# Editing a minibinder against a fish immunoglobulin V-set domain

Our starting design is an 88-residue minibinder that rests on its target with an N-terminal loop and its first and third helices. The target is an immunoglobulin V-set domain-containing protein from the Percomorphaceae fishes, possibly just one domain of it.

Target sequence: LKCMYLFFAFFFLSLQLKCDRTQITVHVGGEFVLCCTYNTDNFLFSKKYWCRGSSHRTCEVLADSETKTRQRWTVADATRRGLFIKVTGLRFEDAGMYWVGIDKIYADVMTSVEVVVTEGMIKYVSVLFGHGVDNCESGAAPGIFGWGS

Starting design: NNDSSESDIGLSYPERMRAKRKRLPRILENSKRMIKQGVAGKQGASPEAQAEYAYLLRKLAYLLQRLKANPGDKATAEELAWTYRRAQ

Computed backbone of the complex, before any changes:
């Protein structure tokens, strides 16, 4: 009986809100979009939010689905198509723990997401262009599955 | 409404929980006002939207009575809040 309660609680929590990643790695200056799904039967009209902090008890709300975009943060609730969190212009100080949450009168439904920010990529296009011109002409088109356009 | 947005920006979970305790009374008062106003509150909406709004107002009235009879009923309070949000 105790195991059945824990199983049902775990099962219901996983159905209430789930994101496509629990960790996001992004370059400095880069951006990401996190896609989450939630139980639309229960939360279709609930406010959803993006919150920063080491735990759900310490996080600070940065943006929500009513404001949609605040500064570099966007929370877009597309209902059955998904709940989208977009963050742009990533900085090293943005690294850390975040939470996606659904507002309730009592205990909110929340799930954690870790954001890792790395050095930017060095563009090697000009160097590769000098060395790989033959390869691009011979093979690049087949990899795109184009009709020769 | 315009007054209800943005109050949680920058708040921690404990701060949001304190604010939530004040939200339920406000939702109850607003729901009572909406019920008294009736579908006139959505006077510019399509007939289908007005019909849905009327249904939501009836549901709010029912949930208010249930909560009045049992103020500690968290499930009813959550359903009332959800219904209120749907009616916005």
């Amino acid at each position: 009986l105790k195991c059945m309660y824990l199983f049902f609680a775990f099962f219901f929590l996983s159905l209430q809100l789930k994101c496509d990643r629990t960790q996001i790695t992004v370059h400095v200056g880069g951006e990401f979009v996190l896609c989450c799904t939630y139980n639309t039967d229960n939360f279709l009209f609930s406010k959803k939010y993006w919150c920063r902090g080491s735990s759900h008890r310490t996080c600070e709300v940065l943006a929500d689905s009513e404001t949609k975009t605040r500064q570099r943060w966007t929370v877009a609730d597309a209902t059955r198509r998904g709940l989208f969190i977009k963050v742009t212009g990533l900085r090293f100080e943005d690294a850390g723990m975040y939470w996606v949450g659904i507002d309730k009168i009592y205990a909110d439904v929340m799930t954690s997401v870790e954001v890792v920010v790395t050095e930017g990529m060095i563009k090697y296009v000009s160097v590769l262009f000098g060395h790989g011109v033959d390869n691009c002409e011979s093979g690049a088109a087949p990899g795109i599955f184009g009709w020769g356009s | 409404n315009n007054d209800s947005s943005e109050s949680d920006i920058g708040l921690s979970y404990p701060e949001r929980m304190r604010a939530k305790r004040k939200r339920l009374p406000r939702i109850l008062e607003n729901s009572k006002r909406m019920i008294k106003q009736g579908v006139a509150g959505k006077q510019g909406a399509s007939p289908e939207a007005q019909a849905e709004y009327a249904y939501l107002l009836r549901k709010l009235a029912y949930l208010l009575q249930r909560l009045k009879a049992n103020p500690g009923d968290k499930a009813t309070a959550e359903e009332l809040a959800w219904t209120y949000r749907r009616a916005q």

Every structure and binding verdict we discuss comes from prediction, and none has been measured.

The binder's loop runs beside the target's strand at V61 and A63. Helix 1 brings the binder's K20 and R23 to the target's acidic D103, with K20 also reaching D108. Helix 3 lies across the target's I105 and Y106 and extends to its N42 and F45. Each round edits the current lead, the best design so far, and is compared with it.

## Round 1: E to R at position 6, D to E at 8, R to Y at 86

We begin with this triple variant, whose predicted binding is weaker than the current lead's. Position 6, in the loop, loses a faint contact with the target's E66. Position 8 keeps both its salt bridge to the target's K47 and its awkward closeness to the like-charged D103, and position 86 still rests on the target's F45. These small shifts don't explain the loss.

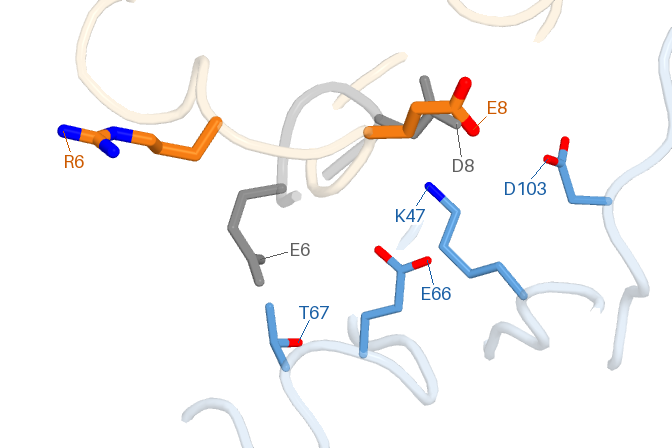
D to E at position 8 and E to R at 6 near the target's K47, E66 and D103, with old side chains gray, new ones orange and target residues blue. Here and below, any dashes link polar atoms that lie close in one sampled model; some don't hold up in repeat predictions, and the text doesn't count them.

## Round 2: E to M at position 78

Carrying methionine here, the design is predicted to be a far weaker binder than the current lead, and the model cannot place it reliably. The original glutamate, on helix 3, lies against the target's K104, I105 and Y106 and hydrogen-bonds to the backbone of the last two. Methionine has similar reach but no carboxylate, so those bonds are likely what it misses.

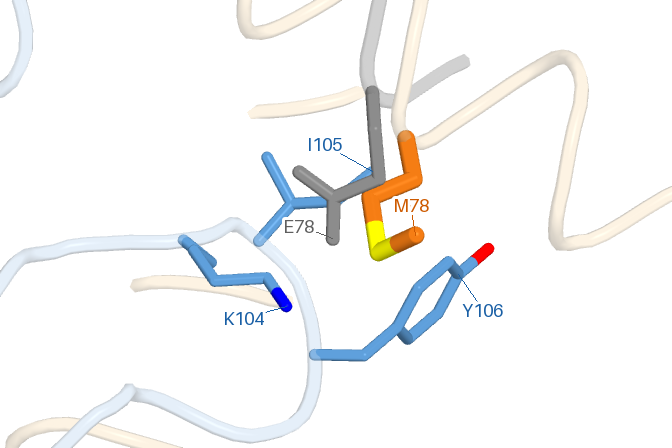
E to M at position 78, beside the target's K104, I105 and Y106.

## Round 3: I to V at position 9

The valine variant's predicted binding parallels the current lead's. Isoleucine in this loop position sits against the target's A63 and R70, while valine, one carbon smaller, keeps only R70. The site seems to tolerate a small trim, but with nothing gained, isoleucine stays.

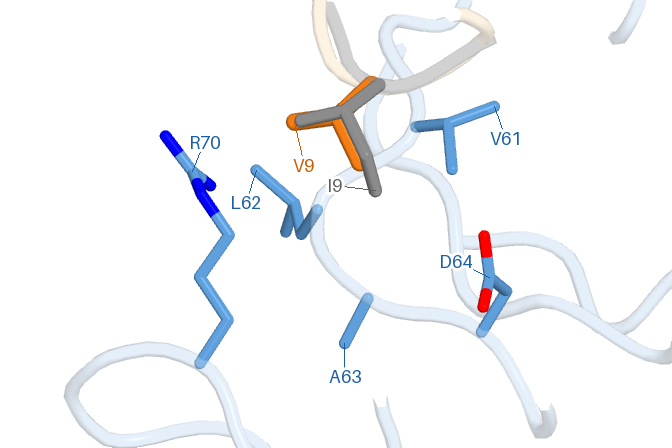
I to V at position 9, with the target's V61, A63 and R70.

## Round 4: S to R at position 4, D to F at 8, K to R at 74

Together, these edits seem to help predicted binding, and all three go into the current lead. Position 4 only grazes the target's E66 before and after, and position 74 stays against the target's Y106. The clearest change is at position 8, where phenylalanine gives up the salt bridge with the target's K47 and lightly touches K47, V61 and D103. Removing a negative charge beside D103 may be worth that price, though this round cannot divide the credit.

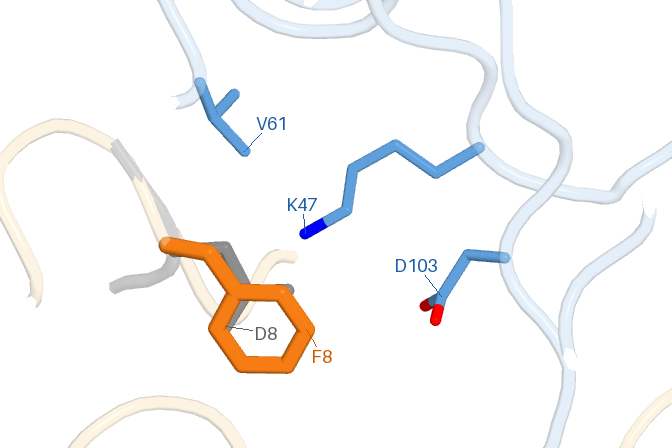
D to F at position 8, among the target's K47, V61 and D103.

## Round 5: R to L at position 16, K to E at 20, A to Q at 81

This variant is expected to bind far worse, and the model finds no dependable placement for it. In the current lead, R16 hydrogen-bonds to the target's backbone at R57 and C59, which a leucine side chain cannot do. The binder's K20 forms salt bridges with the target's D103 and D108, which glutamate should repel. And the binder's A81 fits against the target's I105, where glutamine may be too large. Any of these could be responsible.

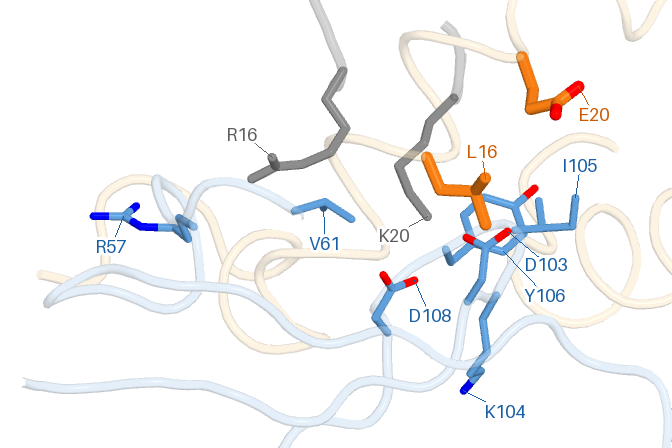
K to E at position 20 and R to L at 16, overlaid on the earlier pose near the target's R57, V61, D103 and D108.

## Round 6: W to N at position 82

Here we model a single edit on helix 3, and it appears to enhance predicted binding, so it joins the current lead. Tryptophan lies against the target's N42 and F45 and hydrogen-bonds to the N42 backbone. Asparagine keeps the bond without the packing, and the binder's R85 loses its salt bridge to the target's E66. Lost contacts hardly explain a gain, but perhaps a small amide makes the same bond with less crowding.

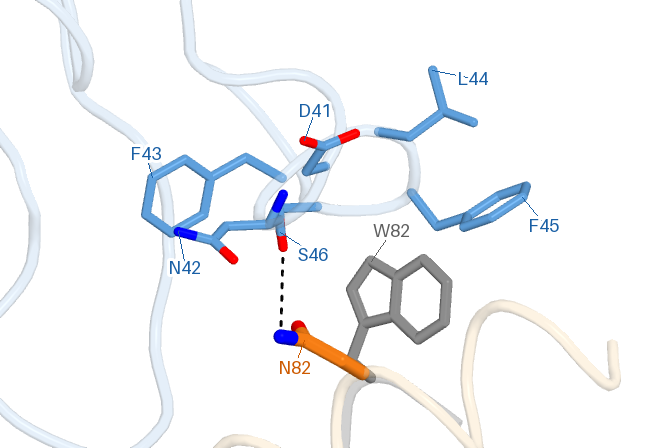
W to N at position 82, next to the target's N42 and F45.

## Round 7: R to F at position 23

For the phenylalanine variant, computed binding is weaker than the current lead's. Arginine, on helix 1, makes a salt bridge with the target's D103 and a hydrogen bond to its K104 backbone, whereas phenylalanine merely brushes the target's I105. The binder's Y13 and R16 gain hydrogen bonds, but its L24 leaves I105 and its N82 loses the bond to the target's N42. The ring apparently offers too little in exchange.

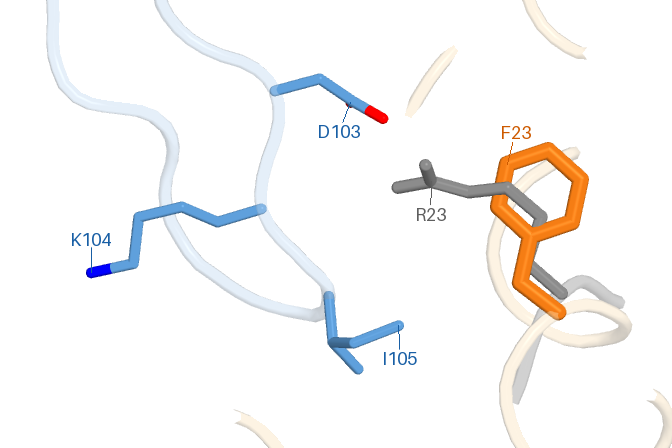
R to F at position 23, facing the target's D103, K104 and I105.

## Round 8: I to D at position 9, R to F at 85

With this pair, the design is expected to be a much weaker binder. In the current lead, I9 nestles against the target's V61, L62, A63 and R70, while aspartate hardly reaches V61. A charge plausibly suits this largely nonpolar patch poorly. Position 85 also loses its hold on the target's F45, so the blame may be shared. New bonds from the binder's R4 to the target's F45 backbone and E66 do not compensate.

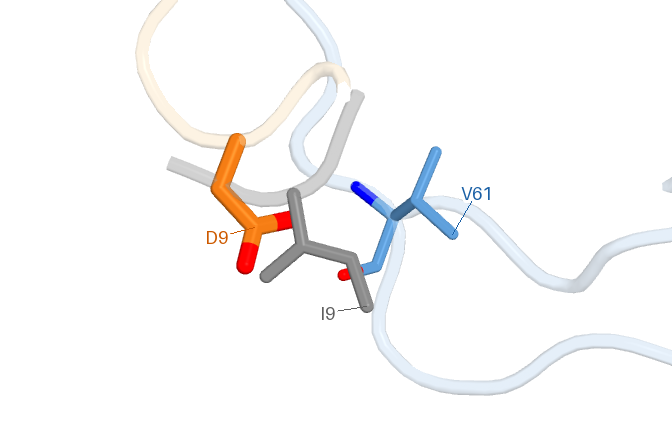
I to D at position 9 near the target's V61, with the old binder overlaid on the new pose.

## Round 9: R to M at position 16, R to L at 86

This variant's predicted binding falls far short of the current lead's. Methionine settles against the target's Y49, giving up arginine's hydrogen bonds to the R57 and C59 backbone, while position 86 stays on the target's F45. The binder's L11 and Y13 gain backbone bonds, and its N82 loses one. I suspect position 16 most, since round 5 also made it nonpolar, but neither round isolates it.

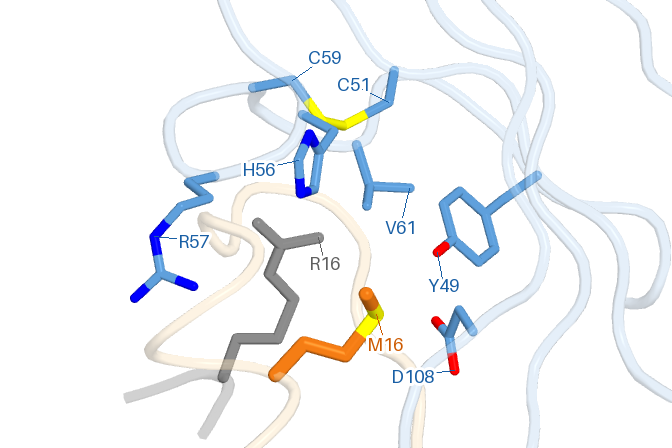
R to M at position 16, with the target's Y49, R57, C59 and V61.

## Round 10: L to Q at position 24, N to R at 82

These edits seem to hurt predicted binding badly. Leucine on helix 1 lies against the target's I105, and the more polar glutamine scarcely meets it. Arginine at position 82 leans on the target's N42 but lacks asparagine's bond to that backbone. A nonpolar contact and a hydrogen bond fade together, and either could matter.

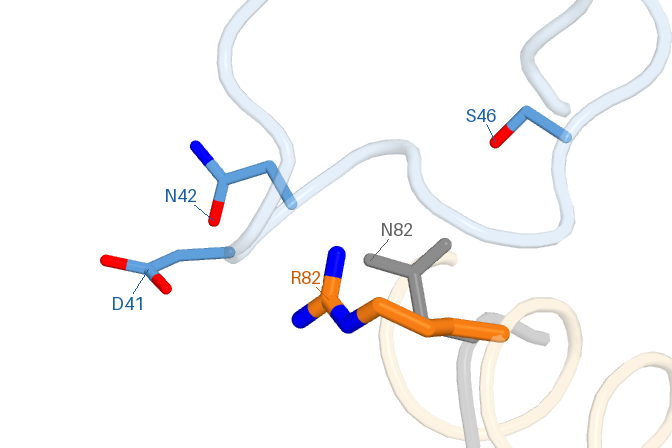
N to R at position 82, near the target's D41, N42 and S46.

## Round 11: R to S at position 4, R to P at 74

The resulting variant is predicted to bind worse than the current lead. Serine loses arginine's glancing contact with the target's E66, and proline still touches the target's Y106. The contacts say little, though the edits remove two positive charges and proline may strain helix 3.

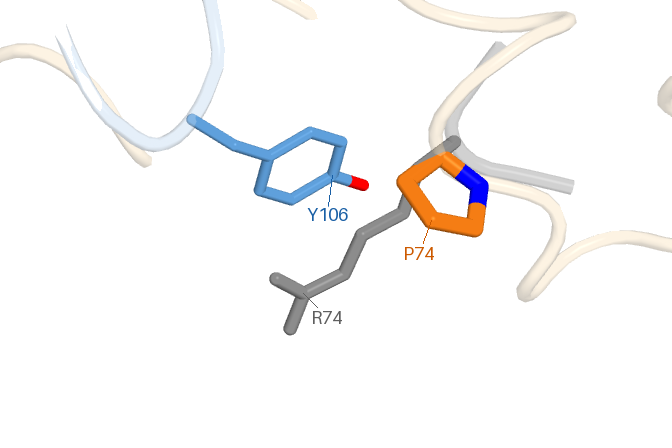
R to P at position 74, against the target's Y106.

## Round 12: R to H at position 4, K to F at 20, N to Y at 82

Modelled together, these edits appear to impair binding severely, leaving no trustworthy pose. Phenylalanine cannot reproduce K20's salt bridges to the target's D103 and D108. Tyrosine returns bulk beside the target's N42, and histidine replaces an arginine that only skims the target's E66. As in round 5, losing the lysine is a plausible cause, though it never changes alone.

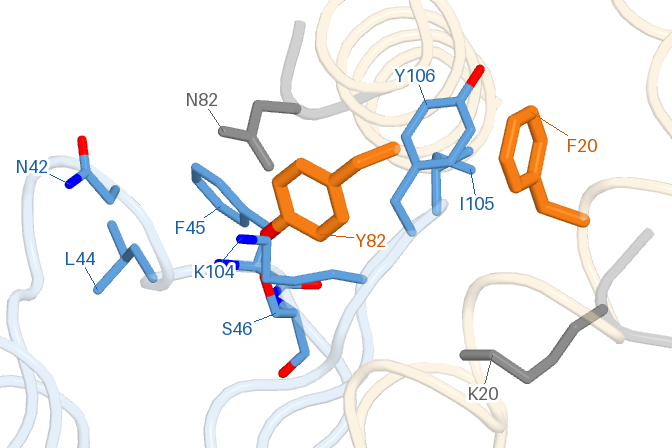
N to Y at position 82 and K to F at 20, overlaid on the earlier pose near the target's N42, F45, K104 and I105.

## Round 13: R to I at position 23, A to Y at 77

Next is a double variant whose computed binding is far weaker than the current lead's. Like phenylalanine earlier, isoleucine abandons the target's D103 and K104 and only grazes I105, while the binder's Y13 and R16 again gain hydrogen bonds. Tyrosine at position 77 keeps alanine's contact with the target's Y106, but its bulk may add a cost of its own.

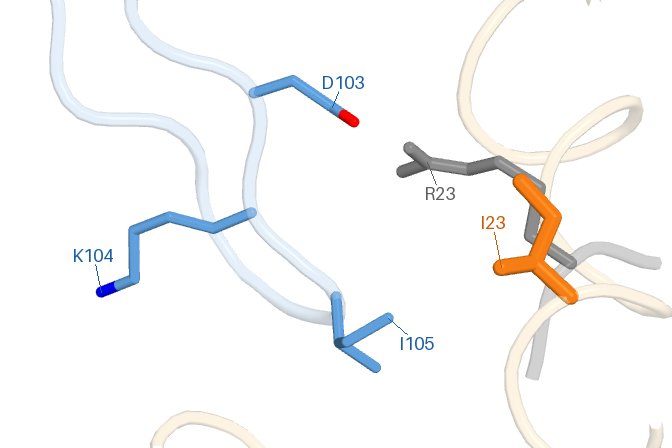
R to I at position 23, facing the target's D103, K104 and I105.

## Round 14: P to K at position 25

With lysine here, the design is predicted to be a weaker binder. Neither residue makes a lasting contact with the target. Elsewhere, the binder's F8 settles onto the target's V61 and D103, and its N82 loses the bond to the target's N42. The effect is presumably indirect, perhaps because proline shapes helix 1.

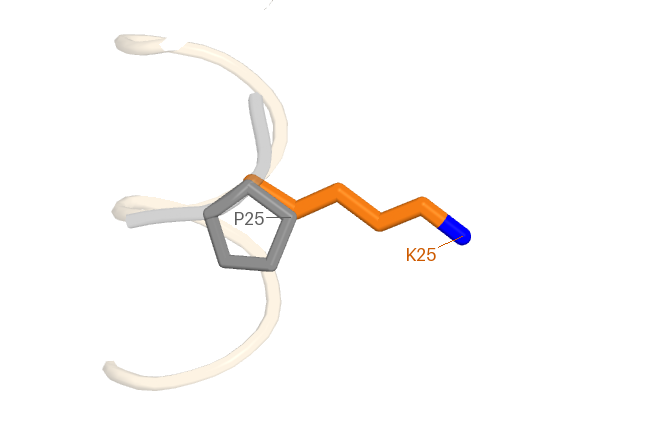
P to K at position 25, with no target residue near enough to show.

## Round 15: R to S at position 4, R to K at 74, N to D at 82

In the prediction, this variant underperforms the current lead. Positions 4 and 74 return to their starting residues with their contacts essentially unchanged. Aspartate at position 82 loses the bond to the target's N42 backbone and only brushes N42 and F45. It matches asparagine in size but cannot donate a hydrogen bond, which may be the difference, although the two reversions could contribute.

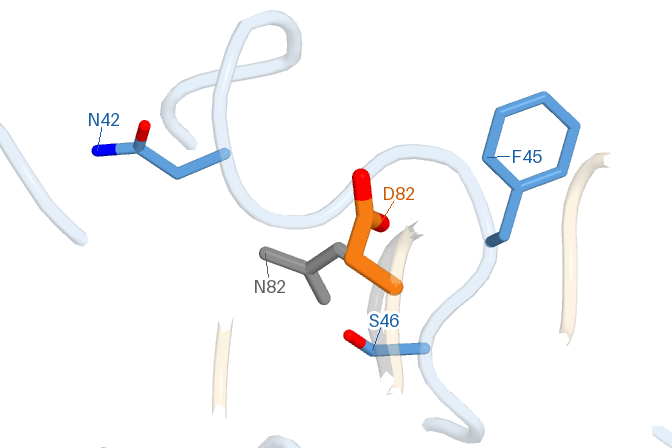
N to D at position 82, near the target's N42 and F45.

## Round 16: R to W at position 23, A to E at 51

This pair seems to help predicted binding, and both edits enter the current lead. Tryptophan gives up arginine's salt bridge and hydrogen bond but lies against both D103 and I105 of the target. Its broad ring may span a surface that phenylalanine and isoleucine fail to cover. The binder's R4 also engages the target's F45, K47 and E66, while its L24 leaves I105 and its N82 loses the bond to N42. Position 51, on helix 2, makes no steady target contact either way, but we cannot exclude a contribution from it.

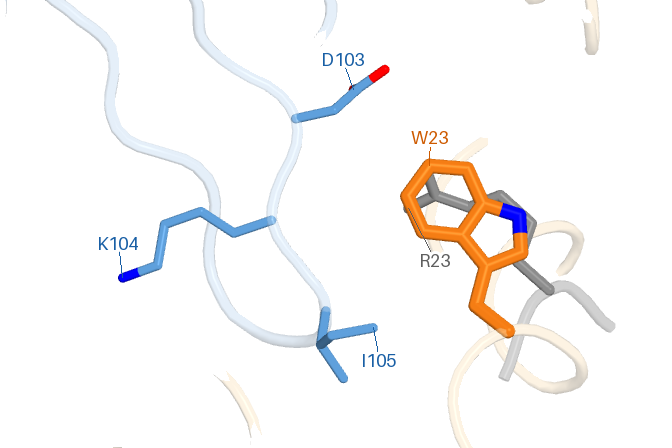
R to W at position 23, with the target's D103, K104 and I105.

## Round 17: F to L at position 8

The leucine variant is expected to bind far worse. In the current lead, phenylalanine rests on the target's D103, whereas leucine only skims K47, V61, D64 and D103. The binder's S5 gains a bond to K47, but its R4 loses contacts with the target's F45 and K47, and its Y13 leaves the target's H56. Being uncharged is apparently not enough here, and the flat ring may help seat the whole loop.

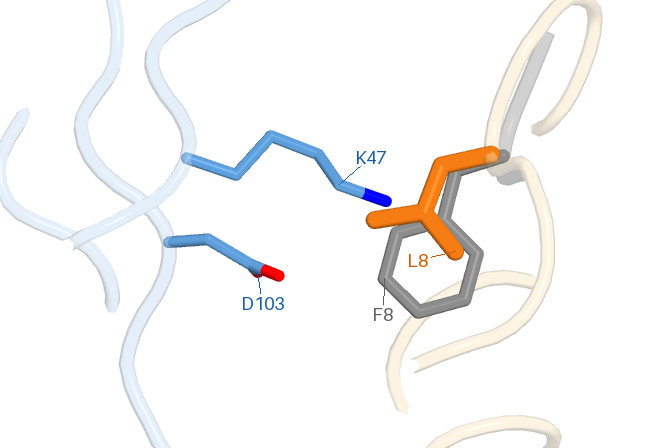
F to L at position 8, near the target's K47 and D103.

## Round 18: E to R at position 78

When we model arginine here, it appears to impair predicted binding greatly, and no reliable pose emerges. Glutamate's hydrogen bonds to the target's I105 and Y106 backbone probably need an acceptor, and arginine is a donor. Together with the methionine result, this suggests that a long side chain cannot stand in for the carboxylate.

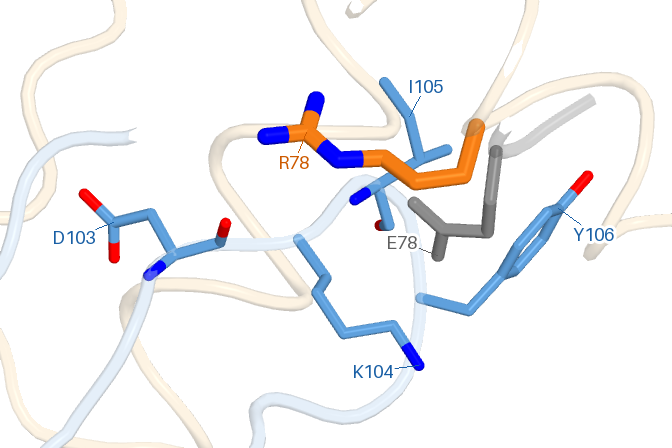
E to R at position 78, overlaid on the earlier pose beside the target's K104, I105 and Y106.

## What this target wants from a binder

The best design overall comes from round 16. It is predicted to bind far better than the start, with a confidently modelled interface, and it carries R4, F8, W23, E51, R74 and N82.

Final design: NNDRSESFIGLSYPERMRAKRKWLPRILENSKRMIKQGVAGKQGASPEAQEEYAYLLRKLAYLLQRLKANPGDRATAEELANTYRRAQ

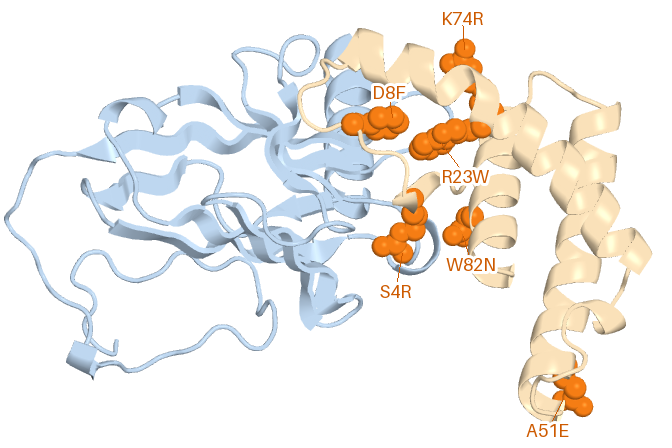
The final complex, with the target pale blue, the binder pale orange and side chains that differ from the start as orange spheres.

The predictions favor a binder that grips the target's loop from D103 to D108 with two helices. The clearest requirement is glutamate at binder position 78, bonded to that loop's backbone. They also favor lysine at 20 for the target's D103 and D108, tryptophan at 23 across D103 and I105, and alanines at 77 and 81, although these preferences rest on combined edits.

Along the target's strand, the models favor phenylalanine at binder position 8, isoleucine or valine at 9, and backbone pairing from positions 10 and 11 to the target's V61. Arginine at 16, which ends up bonded to the target's Y49, and arginine at 4, paired with the target's E66, are more tentative choices. Near the target's D41 and N42, the preference is for a small hydrogen-bond donor, asparagine, at binder position 82, with the binder's R85 and R86 resting on the target's F45.

The predictions argue against replacing the binder's E78, removing the charge at 16 or 20, putting leucine at 8 or an acid at 9, and using phenylalanine or isoleucine at 23. They also favor keeping the binder's P25, which seems to matter without touching the target.